# Shaping a nanobody against a PIN family protein

The target is a putative toxin component of a toxin-antitoxin system, from the PIN family and an unclassified Verrucomicrobiota bacterium. Its sequence, possibly one domain of the protein, is: MKVVFDTNIVASACFWRGTPFDCLVAWAQGRCDAVVSPAILAEYHEILEELRLEYPNRKTVQWADALAGSALLVFPSERATGATTDFDDEMILECALAAEADYIITGDKKHLLPLIEYHGTRIITATVFLRLVAG

The binder is a nanobody, numbered sequentially along its chain, and it starts as: QVQLQESGGGLVQAGGSLRLSCTYSGQLFGIVAMGWFRQAPGKERETVATIGTLVPDTQYADAVKGRFTISRDNAKDTVYLEMNSLKPEDTAVYYCASLRLPYSKYVATNWGQGTQVTVSS

Structure prediction before any mutation:
């Protein structure tokens, strides 16, 4: 199954041990195919730099670097303009569209989760995803 | 790029023990696991054990479960393979490798030169 991880999932997984962290562990164990785009990778690194300034002494796991080297890279050509009210969410939808992803994993109750799906890609929480890959 | 160097191989009697070391240099950018592989004469290279670089979860080939232990010391940039209760069929060249995860399968991207392990009966 192909999945796109929302920025907050990746950022949380880098800094804390919780459900987002467990989702990235499932990817590293080969239980799904993660998909990224250049825009998503840039967003991951931007948010991680902000968090490093806020938590400068916290040890982190380098999930964004691992994804950059091991995830499926796509180059979106279609814009998701107007699909949500948030530009940052548009790049997630664009990546999913280009990859024909099965899932977007997010905790965004305001913009992404209310969509339920986008062009055949289902939008689910980290908890739902972990149940799907439990074997 | 990651460069890998194995050491610790040698000749050992059946039932004996060895510890292999793999020292790596360079950054582990994009690497999700490190692994030990082996190749016996006339056989294809096979996975022995892997350890995650992001979390230290381990996996073992069935033939070595309970006898071999993979571990990692991040301070020394070294991955170890502790081999106990060695058998003649463990005789092989042992290779260390760095692994990426394209398409949900570990793929080796860099290899060491190998170290010979010979187990006499």

The site is mostly helical. On the target, one helical stretch supplies Phe21, Val25, Trp27, Ala28 and Gln29, and another supplies Trp63, Asp65, Ala66, Gly69 and Ser70. Asp33 lies on a strand, and nearby loops add Val61, Gln62 and Leu72.

Every structure and every effect on binding here is computed, and none is measured. In each round, a script alters the parent sequence, meaning the best design so far. The starting nanobody has no reliably predicted position on the target.

## Across the three binding loops

If the binder carries Ser104 to Asp in CDR3, does its binding get stronger? No, it is predicted to weaken. The change adds a negative charge, but neither version docks convincingly, so no contact explains the loss. Ser104 stays.

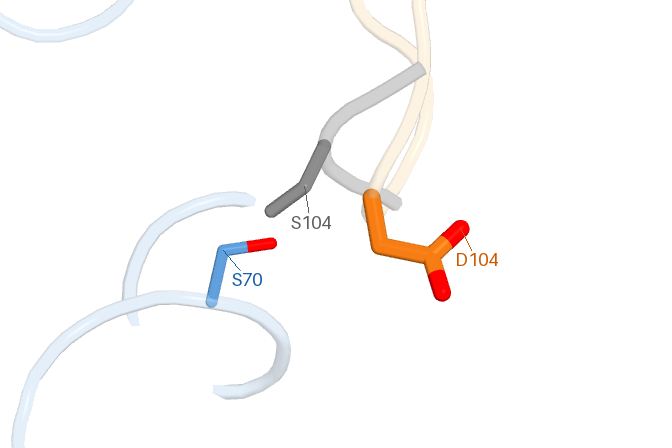
Ser104 to Asp near target Ser70, with the old binder overlaid on the new pose, the old side chain gray, the new one orange and target residues blue. Each close-up shows one of several predicted models, with close polar atoms joined by dashes; the text counts only contacts that most of the models share.

What happens to binding with Leu54 to Phe in CDR2? It is predicted to stay about level. The model does now place the binder, with the ring against the target's Val61, Trp63 and Ala66. That greasy patch is a plausible home for an aromatic side chain, but without a gain the parent sequence keeps Leu54.

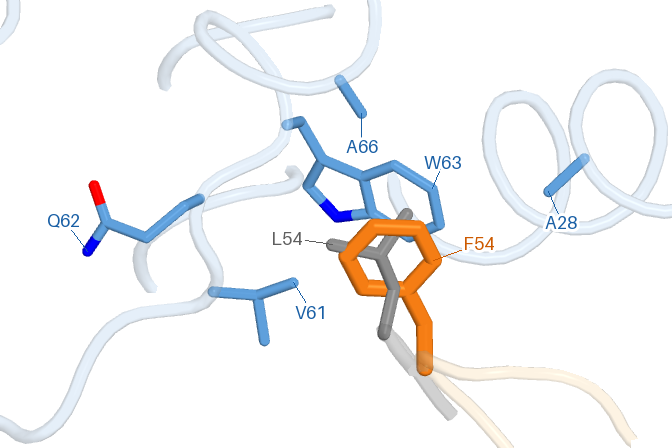
Leu54 to Phe, with target Ala28, Val61, Gln62, Trp63 and Ala66.

Which way does affinity move with Tyr106 to Arg in CDR3? Downward, in the prediction. An aromatic ring gives way to a flexible, positively charged chain. The ring may be the more useful surface, though neither placement is firm enough to show why. Tyr106 remains.

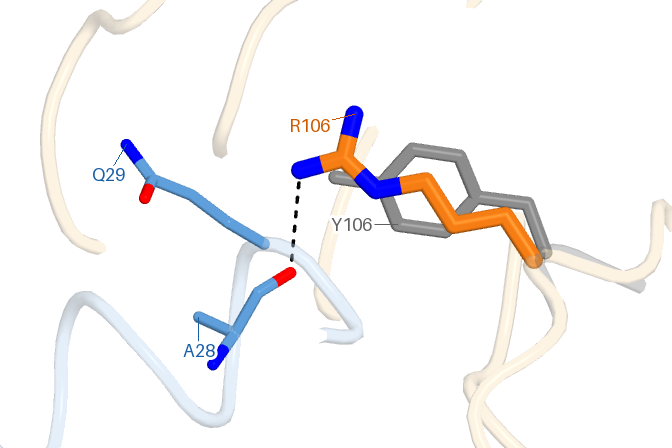
Tyr106 to Arg, with target Ala28 and Gln29.

After Gly30 to Thr in CDR1, how well does the nanobody bind? Probably less well, the model says. Threonine adds bulk and restricts the backbone, which this loop may not tolerate. The docking remains uncertain, and the change is dropped.

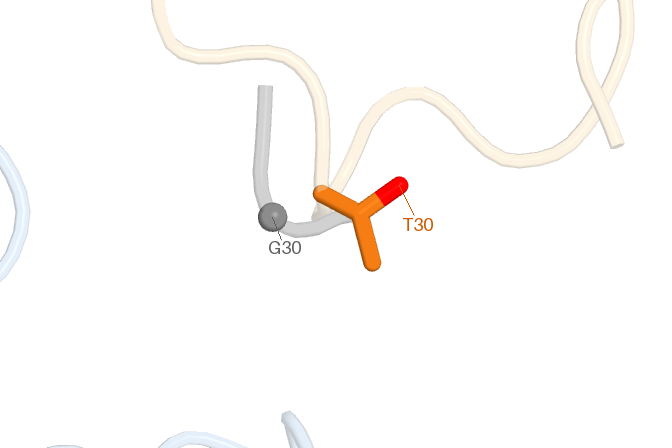
Gly30 to Thr, with the old binder overlaid on the new pose and no target residue close enough to draw.

What do Val55 to Ile, Asp57 to Gly, Ser104 to Val and Tyr106 to Lys together do to binding? They are predicted to impair it. CDR2 loses an acid while CDR3 gains a base and loses a ring. With no dependable contacts to compare, no single change can be blamed, and all are discarded.

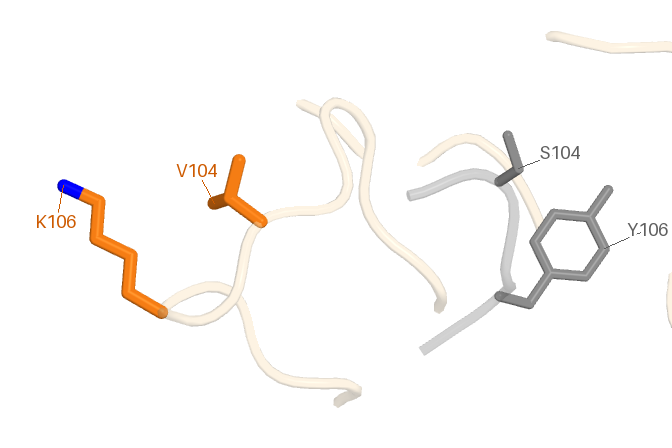
Ser104 to Val and Tyr106 to Lys, overlaid in the new pose, with no target residue in range.

Would Leu54 to Tyr, Leu101 to Ile, Pro102 to Gly and Tyr106 to Met strengthen binding as a set? No, the computed binding weakens. This variant has a ring at binder position 54 yet finds no settled position, and the accompanying CDR3 changes obscure what that ring does. The parent sequence stands.

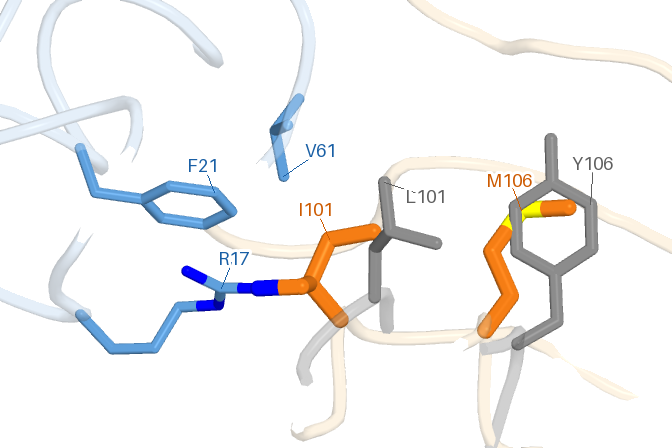
Leu101 to Ile and Tyr106 to Met, overlaid in the new pose, with target Arg17, Phe21 and Val61.

What becomes of binding when the binder carries Gly30 to Asp? It is expected to deteriorate, again without a trustworthy pose. A neutral and a charged replacement have both lost ground, which suggests that having a side chain here matters more than its charge. Glycine is kept.

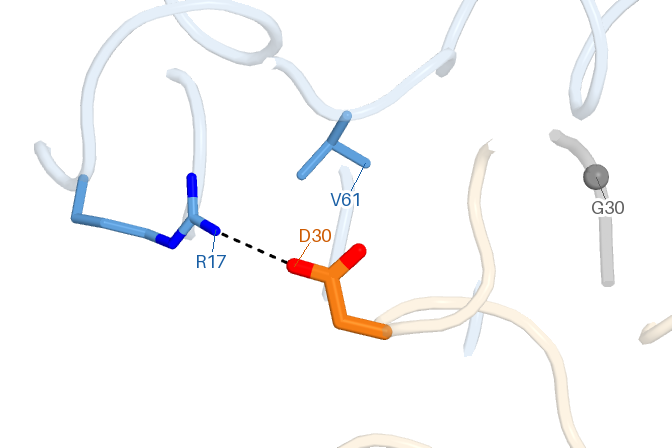
Gly30 to Asp, overlaid in the new pose, with target Arg17 and Val61.

## Along CDR3

In which direction does Arg100 to His take affinity? The prediction points down. Histidine is shorter and mostly uncharged, but neither version is placed well enough to tell whether that matters. Arg100 stays.

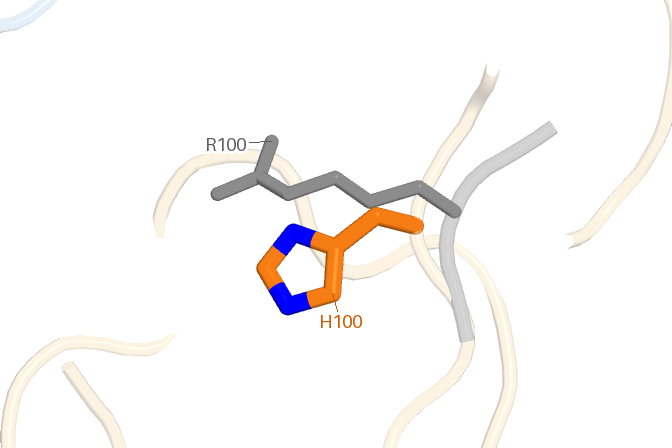
Arg100 to His, overlaid in the new pose, with no target residue nearby.

How well does the binder do with Arg100 to Tyr? Its modelled binding is poorer than the parent's, and its position is still unresolved. Both rings fall short of arginine, so its charge or flexibility may be useful, perhaps within the nanobody itself. This change is also set aside.

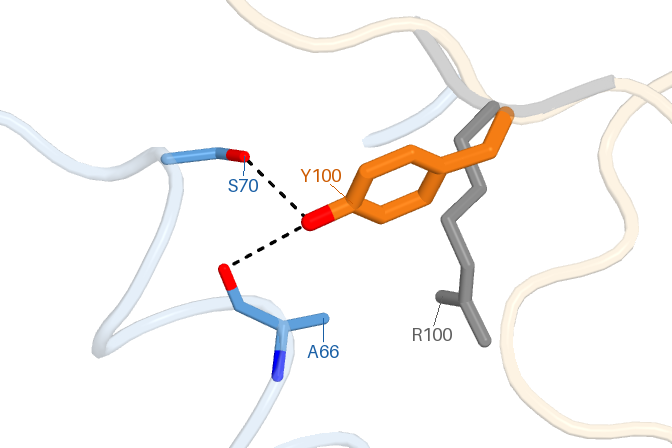
Arg100 to Tyr, overlaid in the new pose, with target Ala66 and Ser70.

And Tyr103 to Trp? It impairs predicted binding. The larger ring system offers more surface but brings no reliable docking, leaving the cause open. The parent sequence retains Tyr103.

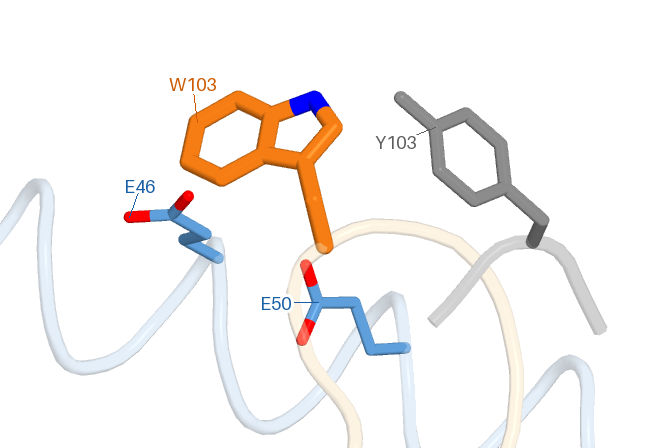
Tyr103 to Trp, overlaid in the new pose, with target Glu46 and Glu50.

## Around the target's Trp27, Ala28 and Gln29

If the binder carries Val32 to Ile, Gly52 to Leu, Leu54 to Phe and Ser104 to Asp, does binding get stronger? Yes, it is predicted to, and this becomes the parent sequence.

A defined interface replaces the uncertain one. Ile32 in CDR1 rests on the target's Trp27 and Ala28, Leu52 in CDR2 also covers Ala28, and Phe54 lies against the target's Gln62 and Ala66. Alanine's small side chain leaves room for larger hydrophobic partners, which may be why the pair at 32 and 52 fits.

The binder's Asp104 touches the target's Asp33 and forms a backbone hydrogen bond with it, although this puts like charges close together. On their own, Asp104 was unfavorable and Phe54 neutral. Ile32 and Leu52 are untested alone, so the credit belongs to the combination.

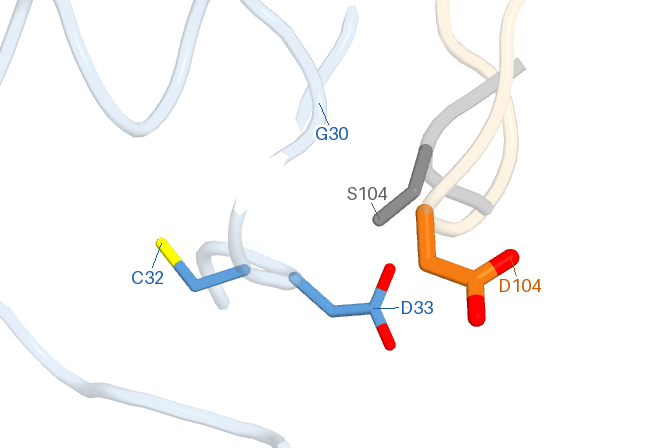
Ser104 to Asp, with target Gly30, Cys32 and Asp33.

What happens to binding with Gln59 to Tyr in CDR2? It deteriorates sharply in the model. The binder's Gln59 sits against the target's Gln29, whereas with tyrosine the whole pose becomes uncertain. A rigid ring may be too bulky where a slender polar chain fits. Gln59 is retained.

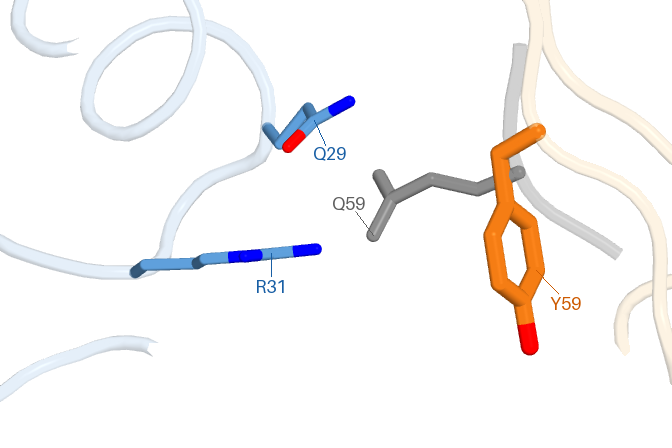
Gln59 to Tyr, with target Gln29 and Arg31.

## At the edges of the two helical stretches

Where does affinity go with Gly30 to Tyr? Steeply downward, by prediction. The binder's Gly30 only grazes the target's Gly69 and Ser70, and tyrosine costs the complex its well-defined pose. Like the threonine and aspartate results, this suggests that the loop needs glycine's small size or backbone freedom. Gly30 stays.

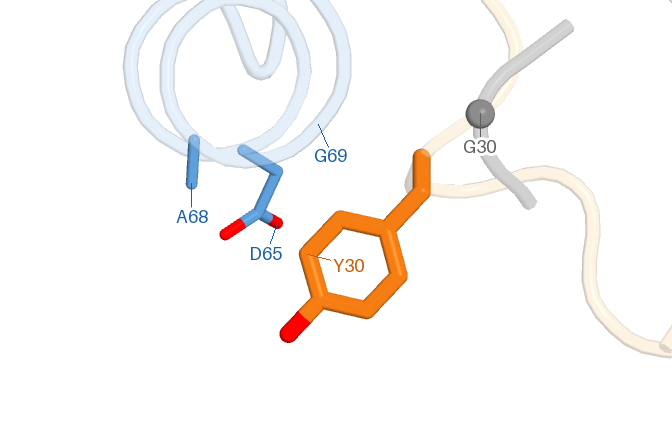
Gly30 to Tyr, with target Asp65, Ala68 and Gly69.

After Asp57 to Glu in CDR2, how well does the nanobody bind? Far better, according to the model, and Glu57 joins the parent sequence. Both acids lean on the target's Val25, so the contacts alone do not explain such a large gain. Glutamate's extra methylene may cover the hydrophobic surface better while letting the charge reach water.

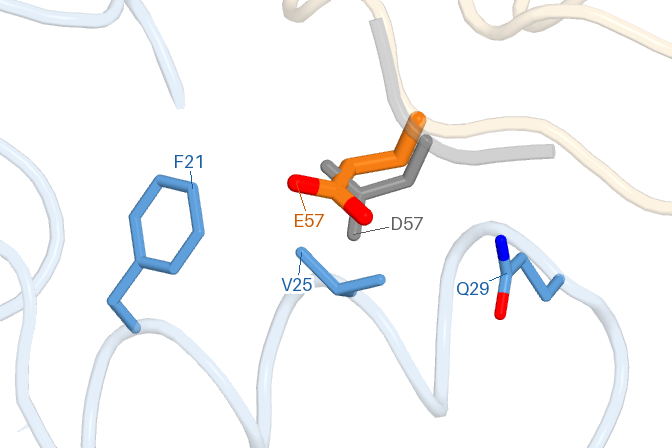
Asp57 to Glu, with target Phe21, Val25 and Gln29.

## CDR3 and CDR1 at the rim

What about Lys105 to Arg in CDR3? It impairs computed binding. The positive charge is preserved and neither side chain keeps a consistent hold on the target, so any cause is probably indirect. Lys105 remains.

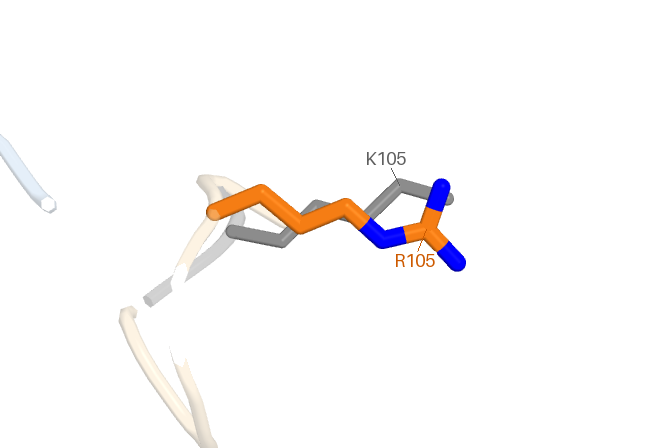
Lys105 to Arg, with no target residue close enough to show.

Would Phe29 to Trp in CDR1 tighten binding? No, it is predicted to loosen it. Phe29 lies on the target's Gly69, where the lack of a side chain lets a flat ring approach the helix. Tryptophan keeps that contact and reaches the target's Ala68 too, but its bulk may disturb the fit. Touching more of the target does not guarantee a gain, and Phe29 is kept.

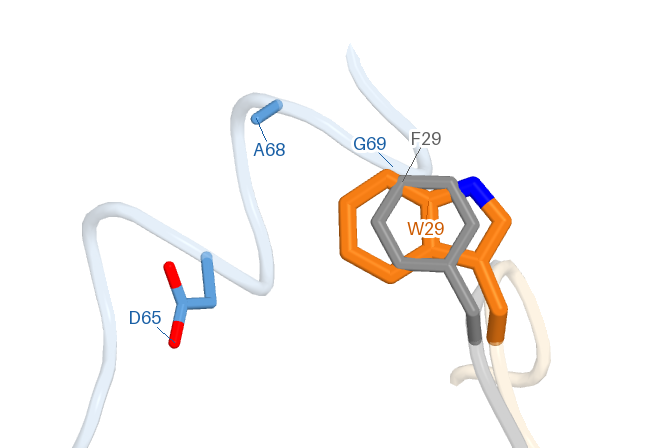
Phe29 to Trp, with target Asp65, Ala68 and Gly69.

What does Pro102 to Gly in CDR3 do to binding? It improves it in the prediction, and the change is carried forward. Proline has no lasting contact, and glycine merely brushes the target's Asp33. Elsewhere, the binder's Tyr106 gains contact with the target's Ala28, while its Leu101 loses contact with the target's Gly30.

Removing proline's constraint may let the loop settle more comfortably. The same change appeared in an earlier losing set, but with other changes and a different parent.

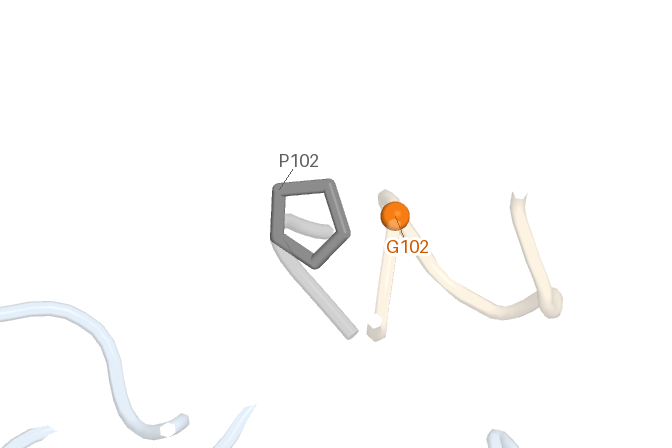
Pro102 to Gly, with no target residue near enough to draw.

## What this target wants

The best design carries Ile32, Leu52, Phe54, Glu57, Gly102 and Asp104. It is predicted to bind far better than the start, with a confidently modelled interface. Its sequence is: QVQLQESGGGLVQAGGSLRLSCTYSGQLFGIIAMGWFRQAPGKERETVATILTFVPETQYADAVKGRFTISRDNAKDTVYLEMNSLKPEDTAVYYCASLRLGYDKYVATNWGQGTQVTVSS

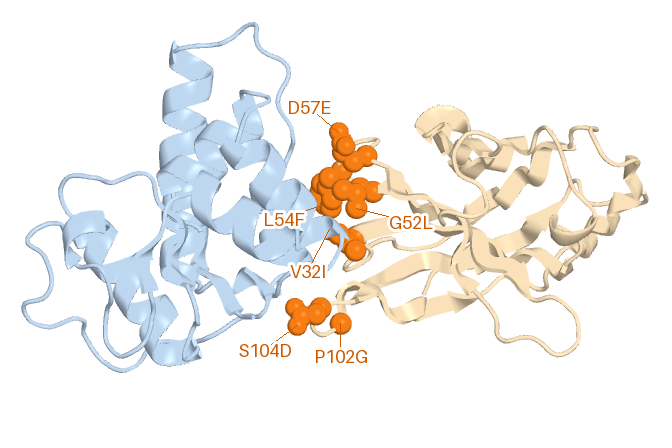
The final complex, with the target pale blue, the binder pale orange and side chains that differ from the start as orange spheres.

The predictions favor hydrophobic cover around the target's Trp27, Ala28 and Gln29, supplied by the binder's Ile32, Leu52 and Leu101. The binder's Tyr106 lies on Ala28 and Gln29 and hydrogen bonds to the Ala28 backbone, while its slender Gln59 also meets Gln29.

In CDR2, the favored design uses a small hydrophobe, Val55, against the target's Phe21, Val61 and Trp63, and the longer acid, Glu57, against Phe21 and Val25. Rings occupy the surrounding surface: binder Phe54 on target Gln62, Asp65 and Ala66, Phe29 on Gly69, and Tyr103 on Asp33 and Leu72. The binder's Asp104 makes a backbone hydrogen bond with the target's Asp33, though nothing shows that its charge helps.

The predictions also favor glycine at binder positions 30 and 102, along with the original Arg100 and Lys105. They argue against tryptophan at 29 or 103, arginine at 106 and, most strongly, tyrosine at 30 or 59.